The starting design was an antibody Fv directed at the addiction module toxin RelE from a Chromatiales bacterium.

The target sequence was: MKLSFTSRASDDVQSIARFYARLHRSLGVDFINELYRTVSHLPANPELAPRVFRAYRRLTLRRFPYYVIYRIDREANLIRIAAVFHQHRRPDDWRGRVEEPTATYKITRIAA

The starting Fv was: VH: EVQLVESGGGLVQPGGSLRLSCAASGYTSTIYLVHWVRQAPGKGLEWIGGIDPSSGITIFSPKFKGRFTISADTSKNTAYLQMNSLRAEDTAVYYCARLDPETLMEYWGQGTLVTVSS VL: DIQMTQSPSSLSASVGDRVTITCRASSSDISLDVHWYQQKPGKAPKLLIYSTTNLQSGVPSRFSGSRSGTDFTLTISSLQPEDFATYYCQQSNSNNTFGQGTKVEIK

Here is the predicted structure of the unmutated complex.
């Protein structure tokens, strides 16, 4: 099973990394590394996180105060990452996004 | 209007300690970063370090690591700079700054003077 | 550790002049970002340019930032009376070091 990020989820990751880089660039790098390390567990254990909204599940980052929203697409054999957002944000910020019928996904290679 | 106010500055003897506070008003977001910058009289700006209050993640310039610590109390909308083993060369105006991740606005306080002198 | 060597240390200019201030980084890392601050006497610094080229909200468009190799440049296309101040660059890749500052004075 492979990982796929929506275009908006990829934008989320980039925006958060840039935000932390304003404090110190190493924090932006650390965020990226933790995000990919954490989601790299999903192909081997897709049901790692509990469902929180319809088919979507919420995975918590350890060091950074962010959630990863994903679903399992068994027909496509993909883990689809739909959003990455701050744990203090309202769920409505991403729930509207994942209800859109034209969501775009791309396959992302897991960093070794 | 967002306002940051530093406090806790003053005169302290070499080897002493001081805790600076940075309190915000008019800022309703709970998602922000804080960093501390100082400026010795007639000198340039020097970055000390910063914190993400939501997680407690801190980062420091190696120059200050071990003598200074940064903390935050989100319930008081306040960040702190604890300074220990103070030296004459630590005499400066100390600024706090706050970065909002959504607007990318950077807010600064007016600074608080710390004088380290016998 | 990345040092930022800022030049000139001071300059005199007239209203309407084009002003250029340069910071040279000790690192050629392509990912290096530089921020530009304005500071007036007795006031806190004000962010002008973040991440090398991006204008902070509320900053006039006469300010711009650019990079060529290890040289980072702040440009004021037409100097105004309110622009007489000291300017600092800052890199945020390693220890967030500032340049030494450039004082812009009225001629």
């Amino acid at each position: 099973m492979k990982l796929s990020f929506t275009s908006r989820a990829s934008d989320d990751v980039q925006s958060i990394a840039r935000f932390y880089a304003r404090l110190h660039r190493s924090l932006g790098v650390d965020f990226i590394n933790e995000l990919y390390r954490t989601v790299s567990h999903l192909p081997a254990n897709p049901e790692l996180a509990p469902r929180v909204f319809r088919a979507y599940r919420r995975l918590t980052l350890r060091r950074f105060p962010y959630y990863v929203i994903y679903r399992i697409d068994r027909e496509a054999n993909l883990i689809r990452i739909a959003a990455v957002f701050h744990q203090h944000r309202r769920p409505d910020d991403w729930r509207g996004r994942v209800e859109e019928p034209t969501a775009t996904y791309k396959i992302t290679r897991i960093a070794a | 209007e967002v306002q940051l106010v530093e406090s806790g500055g003053g005169l302290v003897q070499p080897g002493g300690s001081l805790r600076l506070s940075c309190a915000a008003s008019g800022y309703t977001s709970t998602i922000y970063l804080v960093h501390w910058v100082r400026q010795a009289p007639g000198k340039g700006l020097e970055w000390i370090g910063g914190i993400d209050p939501s997680s407690g993640i801190t980062i420091f310039s190696p120059k200050f690591k071990g003598r200074f610590t940064i903390s935050a109390d989100t319930s008081k909308n306040t960040a702190y700079l604890q300074m220990n083993s103070l030296r004459a060369e630590d005499t400066a105006v100390y600024y706090c700054a706050r970065l909002d991740p959504e607007t990318l606005m950077e807010y600064w306080g007016q600074g608080t003077l710390v004088t380290v002198s016998s | 550790d990345i040092q930022m060597t800022q030049s000139p240390s001071s300059l005199s200019a007239s209203v309407g002049d084009r002003v250029t201030i340069t910071c040279r980084a000790s690192s050629s890392d392509i990912s290096l970002d530089v921020h530009w601050y304005q500071q007036k006497p007795g006031k806190a610094p004000k962010l002008l340019i973040y991440s090398t080229t991006n204008l902070q909200s509320g900053v006039p468009s006469r300010f711009s930032g650019s990079r060529s190799g290890t040289d980072f440049t702040l440009t004021i296309s037409s100097l105004q009376p309110e622009d007489f101040a000291t300017y600092y660059c800052q890199q945020s890749n390693s220890n967030n070091t500032f340049g030494q500052g450039t004082k812009v004075e009225i001629k």

Every structure and change in binding described here was predicted, not measured. Residues are numbered sequentially along each chain, not by an antibody scheme.

The Fv sat over a target helix and neighbouring loops. Heavy-chain Leu33, Ile59 and Leu99 covered a largely hydrophobic patch that included target Phe19, Tyr20, Leu23 and Leu27. Heavy-chain Glu106 paired with target Arg22, while the light chain engaged target Arg25 and the nearby backbone. Each round was built on the best design so far, the baseline.

## Round 1

Binding was evaluated for heavy-chain Ile57Tyr and Ile59Thr, which together hurt predicted binding. These CDR-H2 isoleucines had covered target Leu23, His24, Leu27, Arg63 and Phe64. The variant could not be placed reliably, so we can only suspect that a bulky ring and a small polar side chain suited this surface less well.

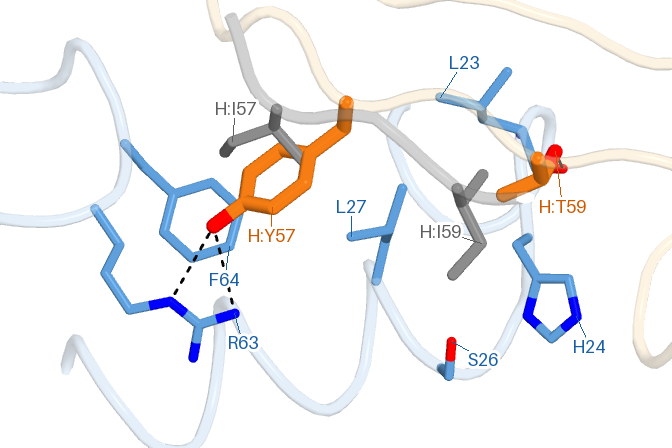
Heavy-chain Ile57Tyr and Ile59Thr near target Leu23, Leu27 and Phe64, with old side chains gray, new ones orange and target residues blue. In every panel, a dashed line is a polar contact in that particular model; a bond that most other predictions lack is treated as absent in the text.

## Round 2

Relative to the baseline, light-chain Tyr50Arg with Ser92Thr was predicted to bind far better, and both were kept. Arg50 only grazed target Arg22, where the tyrosine had rested. Thr92, in CDR-L3, retained a backbone hydrogen bond with target Arg25 but lost serine's bond to target Ala21. These thinner contacts did not explain the gain.

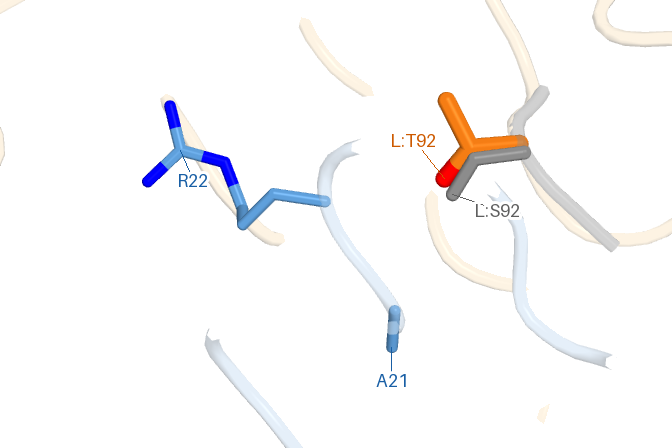
Light-chain Ser92Thr beside target Ala21 and Arg22.

## Round 3

Within the binder, heavy-chain Tyr32Trp and light-chain Thr92Ser sharply decreased predicted affinity. Tyr32, in CDR-H1, had only brushed target Phe19, and the variant had no dependable pose to inspect. The larger ring may have fitted poorly, or the threonine may have mattered; this round could not separate them.

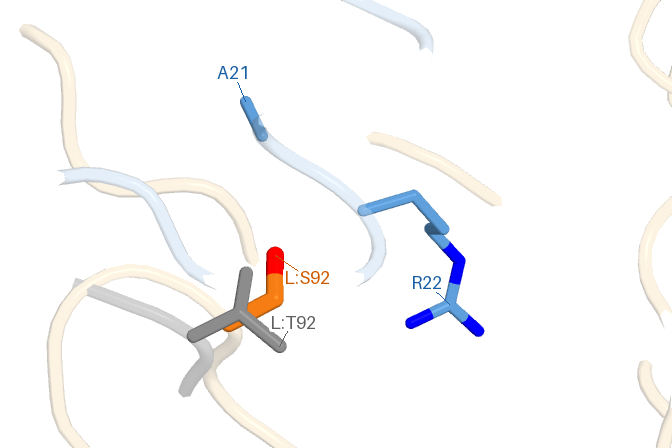
Light-chain Thr92Ser beside target Ala21 and Arg22.

## Round 4

With heavy-chain Leu104Asp, the binder was predicted to bind more strongly, and it became the baseline. Neither residue at this CDR-H3 position touched the target steadily, which suggested an indirect effect. Elsewhere, heavy-chain Glu102 gained a salt bridge to target Arg89 and light-chain Thr92 engaged target Ala21 and Leu23, although heavy-chain Trp47 left target His24.

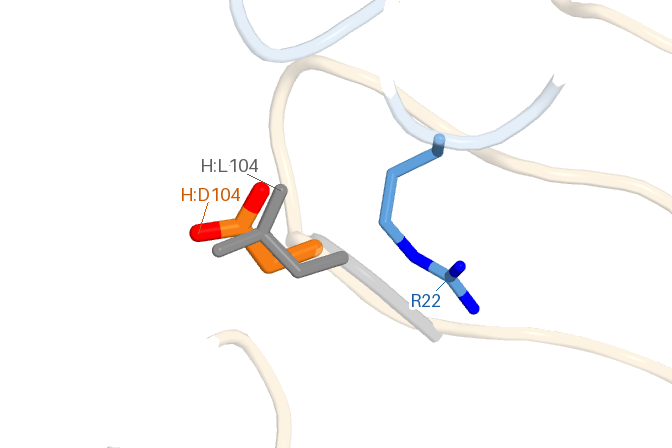
Heavy-chain Leu104Asp with target Arg22.

## Round 5

Heavy-chain Ile31Val and light-chain Asn93Ser were evaluated together and hurt modelled binding. Valine kept target His86 and picked up Phe19, but no longer reached target His88 or Arg89. Serine largely gave up asparagine's contact with target Arg25. Shortening both side chains may have loosened the edges of the interface.

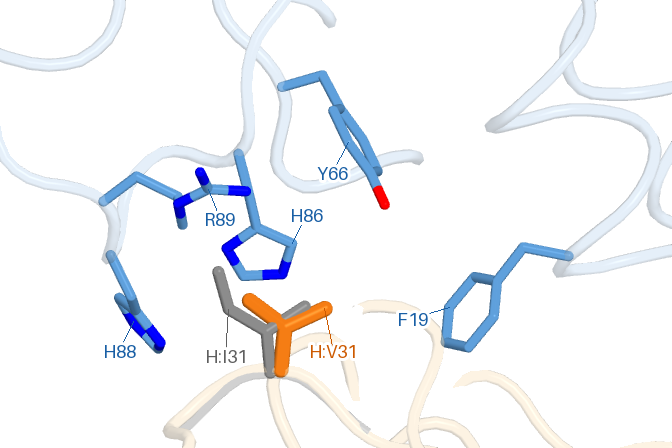
Heavy-chain Ile31Val among target Phe19, His86, His88 and Arg89.

## Round 6

Relative to the baseline, heavy-chain Pro101Phe with light-chain Arg50Tyr and Asn93Asp was expected to bind better, and all three were carried forward. Proline had touched only target Phe19, whereas the phenyl ring also reached Ser15 and Ile16 along the target helix. Asp93 added a salt bridge to target Arg25, and restoring Tyr50 removed a positive charge beside target Arg22.

Heavy-chain Asp104 now paired with that arginine in place of heavy-chain Glu106, while the bridge to target Arg89 disappeared. Wider hydrophobic coverage and better charge matching were both plausible contributors.

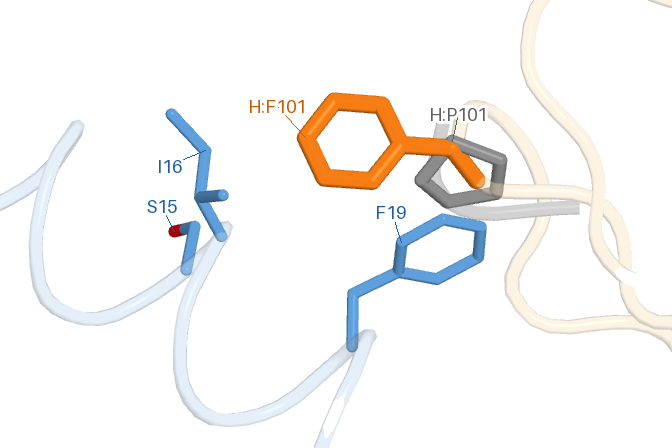
Heavy-chain Pro101Phe with target Ser15, Ile16 and Phe19.

## Round 7

Heavy-chain Ile31Val and light-chain Asp93Asn did not appreciably alter computed affinity, so the baseline stood. Valine lost contact with target Arg89, and target Arg25 lost its salt bridges to light-chain positions 29 and 93. That argued against giving Asp93 much of the credit for the previous gain.

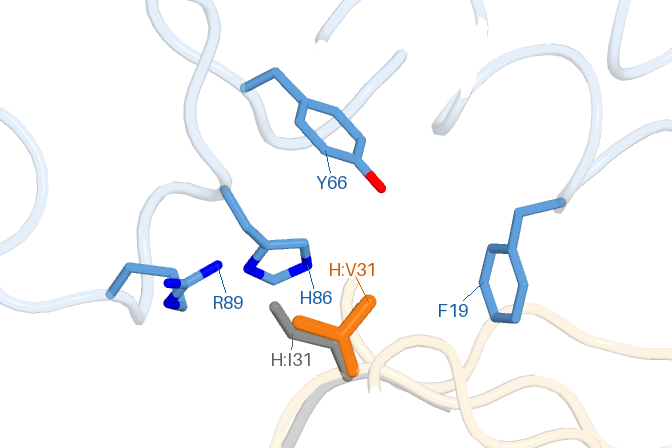
Heavy-chain Ile31Val near target Phe19, Tyr66, His86 and Arg89.

## Round 8

With heavy-chain Leu99Phe and Asp100Tyr, the binder was predicted to bind about as strongly as the baseline, and neither was kept. Phe99 retained target Phe19 and Arg22 and added target Leu23, while position 100 still only skimmed target Phe19. More aromatic surface in CDR-H3 brought no evident net benefit.

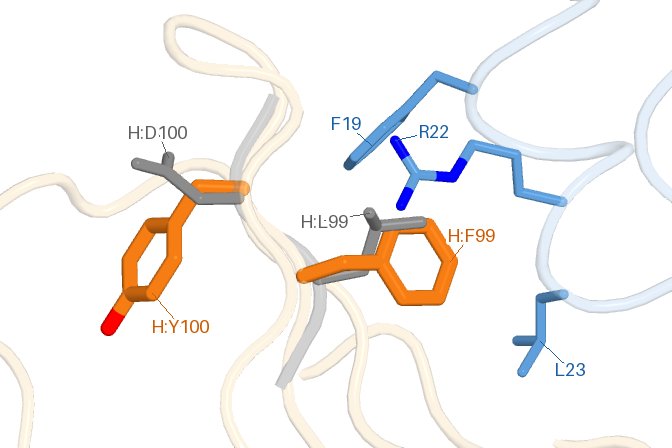
Heavy-chain Leu99Phe and Asp100Tyr with target Phe19, Arg22 and Leu23.

## Round 9

Binding was evaluated for heavy-chain Ile59Asn and light-chain Asn96Ile, which badly hurt the prediction. Asn59 gained a hydrogen bond to the backbone of target Leu23 but lost target Leu27. Ile96, having no polar side-chain group, forfeited asparagine's bond to that same backbone. The likely lesson was that polar and nonpolar groups could not simply trade places around this leucine.

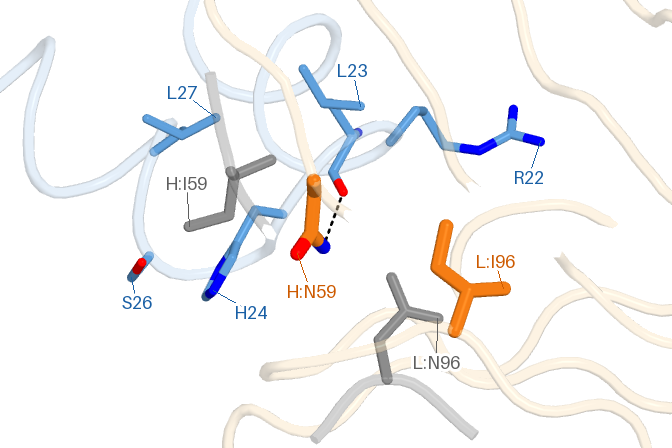
Heavy-chain Ile59Asn and light-chain Asn96Ile around target Arg22, Leu23, His24 and Leu27.

## Round 10

Relative to the baseline, heavy-chain Asp100Ile and Glu106Asp with light-chain His35Gln were predicted to bind about the same, and were set aside. Both heavy-chain positions stayed at the margin of the interface. Gln35 replaced histidine's packing against target Arg22 with a hydrogen bond to its backbone, perhaps an even exchange.

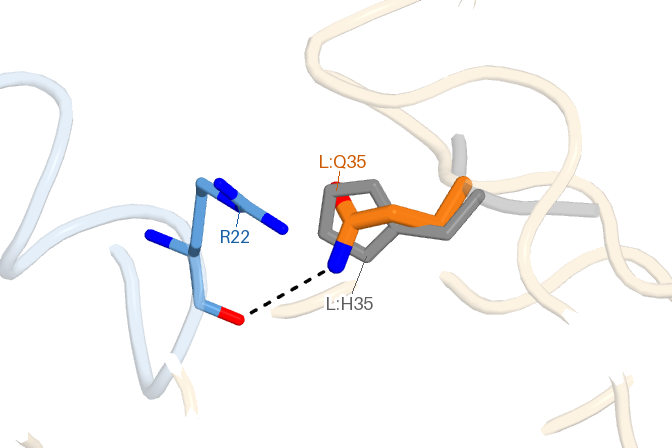
Light-chain His35Gln beside target Arg22.

## Round 11

Heavy-chain Ile31Ala, Leu33Asn and Ile59Val greatly decreased modelled affinity. Alanine fell short of target His86 and Arg89. Asn33 bonded to the backbone of target Phe19 but lost target Tyr20, while Val59 kept isoleucine's partners. Reduced hydrophobic coverage was a reasonable explanation, though no single mutation could be blamed.

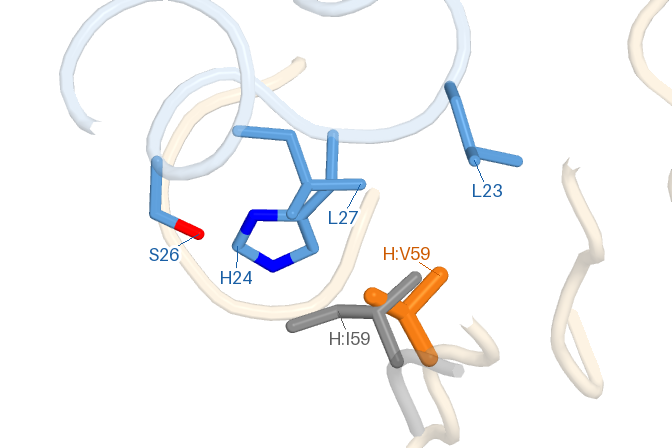
Heavy-chain Ile59Val with target Leu23, His24 and Leu27.

## Round 12

With light-chain Ser31Thr and Tyr50His, the binder was expected to bind about as strongly as the baseline, which stayed in place. Threonine preserved serine's hydroxyl group and the hydrogen bond to target Arg25. Histidine, like tyrosine, offered a flat ring and lay against target Arg22, so both interactions appeared conserved.

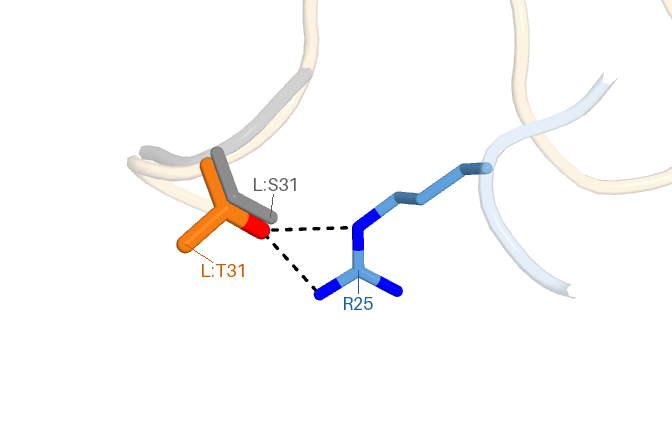
Light-chain Ser31Thr beside target Arg25.

## Round 13

Heavy-chain Ser55Glu and Asp100Trp were evaluated with light-chain Tyr50Trp, and together they hurt predicted binding. Glu55 still met target Pro65, Trp100 hardly reached target Phe19, and Trp50 still met target Arg22. Light-chain Thr92 lost its bond to target Ala21, but otherwise the contacts offered little explanation.

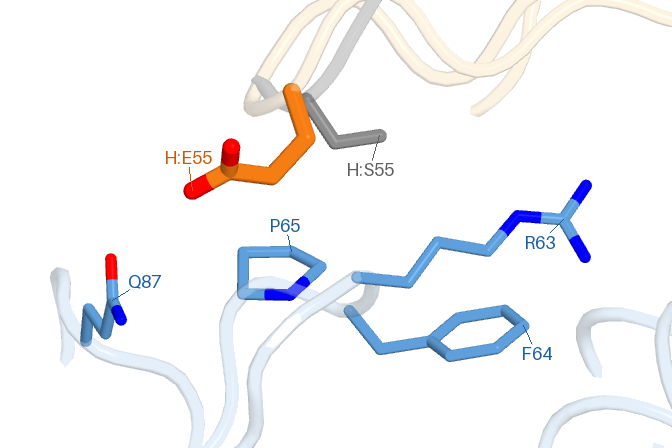
Heavy-chain Ser55Glu near target Arg63, Phe64 and Pro65.

## Round 14

Relative to the baseline, heavy-chain Leu33Phe with light-chain Tyr50Asp was predicted to bind worse. Both positions kept their partners, but Asp50 formed no salt bridge with target Arg22, and heavy-chain Asp104 lost its backbone hydrogen bond to that arginine. The ring at position 33 may have been too bulky, or the acid a poor substitute for tyrosine's broad face.

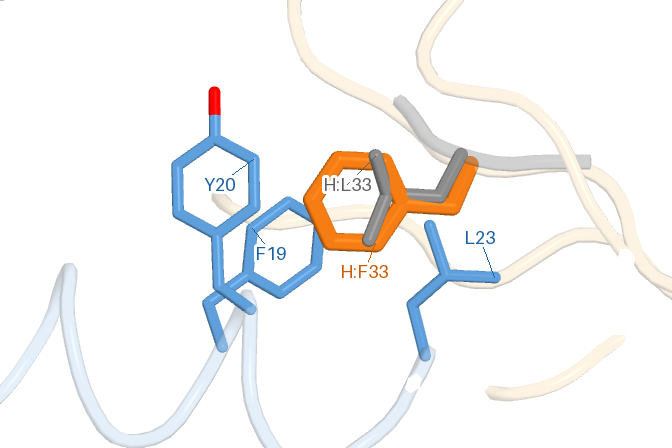
Heavy-chain Leu33Phe among target Phe19, Tyr20 and Leu23.

## Round 15

Heavy-chain His35Asn, Ser54Gly and Ser55Glu sharply decreased computed affinity. Asn35 nearly lost histidine's contact with target Leu23, and glycine gave up serine's hydrogen bond to target His86. Glu55 spread from target Pro65 onto Arg63 and Phe64 without forming a salt bridge. The lost interactions may have outweighed that added surface.

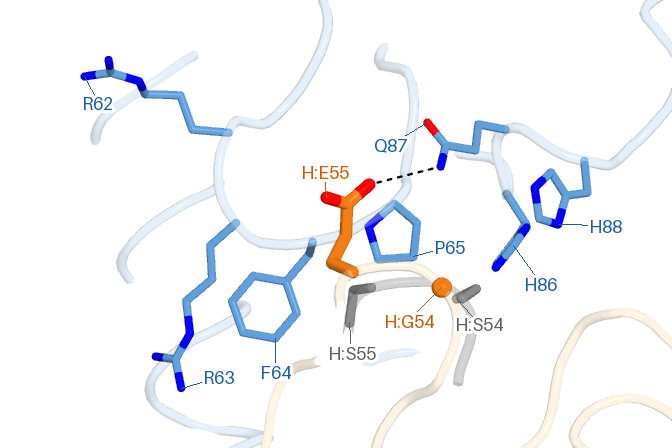
Heavy-chain Ser54Gly and Ser55Glu near target Arg63, Phe64, Pro65 and His86.

## Round 16

With light-chain Ser31Lys, the binder was predicted to bind about as strongly as the baseline, and serine stayed. Lysine lay against target Arg25 where serine had made a hydrogen bond. This CDR-L1 bond therefore seemed dispensable, even when its replacement carried the same charge as the arginine.

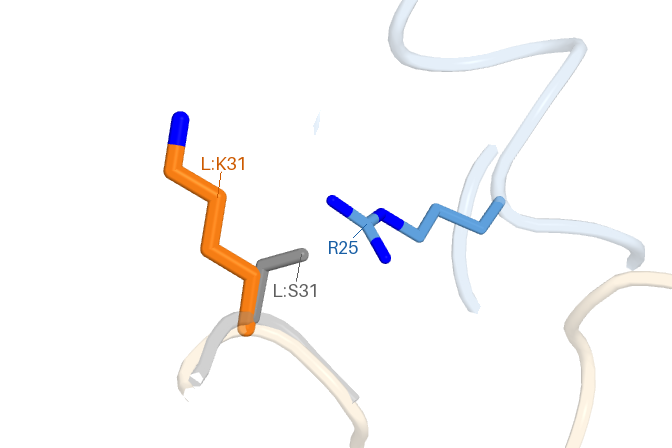
Light-chain Ser31Lys beside target Arg25.

## Round 17

Binding was evaluated for heavy-chain Phe101Arg, which neither helped nor hurt the prediction appreciably, so phenylalanine stayed. Arginine retained target Ser15 and Phe19, lost target Ile16, and brought its positive charge near target Arg89. A new hydrogen bond to target Ser15 may have offset those costs.

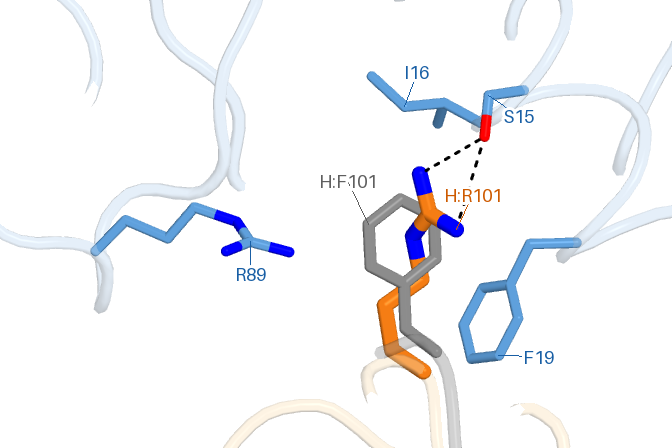
Heavy-chain Phe101Arg with target Ser15, Ile16, Phe19 and Arg89.

## The resulting design

The best design came from round 6 and was predicted to bind far better than the start, with a confidently modelled interface. It carried heavy-chain Pro101Phe and Leu104Asp and light-chain Ser92Thr and Asn93Asp.

Its sequence was: VH: EVQLVESGGGLVQPGGSLRLSCAASGYTSTIYLVHWVRQAPGKGLEWIGGIDPSSGITIFSPKFKGRFTISADTSKNTAYLQMNSLRAEDTAVYYCARLDFETDMEYWGQGTLVTVSS VL: DIQMTQSPSSLSASVGDRVTITCRASSSDISLDVHWYQQKPGKAPKLLIYSTTNLQSGVPSRFSGSRSGTDFTLTISSLQPEDFATYYCQQTDSNNTFGQGTKVEIK

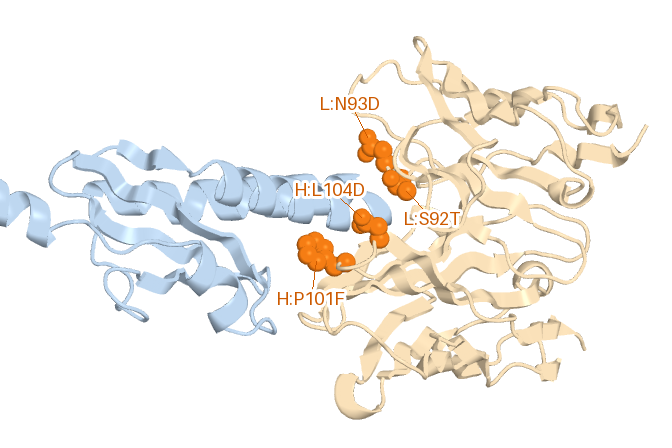
The whole final complex, with the target pale blue, the binder pale orange and side chains that differ from the start as orange spheres.

So what did this target want? The predictions favored a hydrophobic centre, with aliphatic side chains at heavy-chain positions 33, 57 and 59 covering target Phe19, Tyr20, Leu23, Leu27 and Phe64. Heavy-chain position 99 accepted leucine or phenylalanine, and position 101 accepted phenylalanine or arginine, both long enough to reach target Ser15.

Around that centre, they favored heavy-chain Asp104, the only mutation to improve the prediction on its own, which ultimately paired with target Arg22. The preferred design also had small polar residues making hydrogen bonds: light-chain Thr92 and Asn96 to the target backbone, and heavy-chain Asp52 and Ser54 to target Tyr20 and His86. Side-chain contacts with target Arg25 were more forgiving.

The changes to avoid were inferred from combined mutations, so each remained a suspicion. The predictions disfavored designs that put polar or aromatic residues at heavy-chain positions 33, 57 and 59, shortened heavy-chain His35 and Ser54, or placed glutamate at heavy-chain position 55. The same held for designs with tryptophan or aspartate at light-chain position 50, or with isoleucine in place of light-chain Asn96.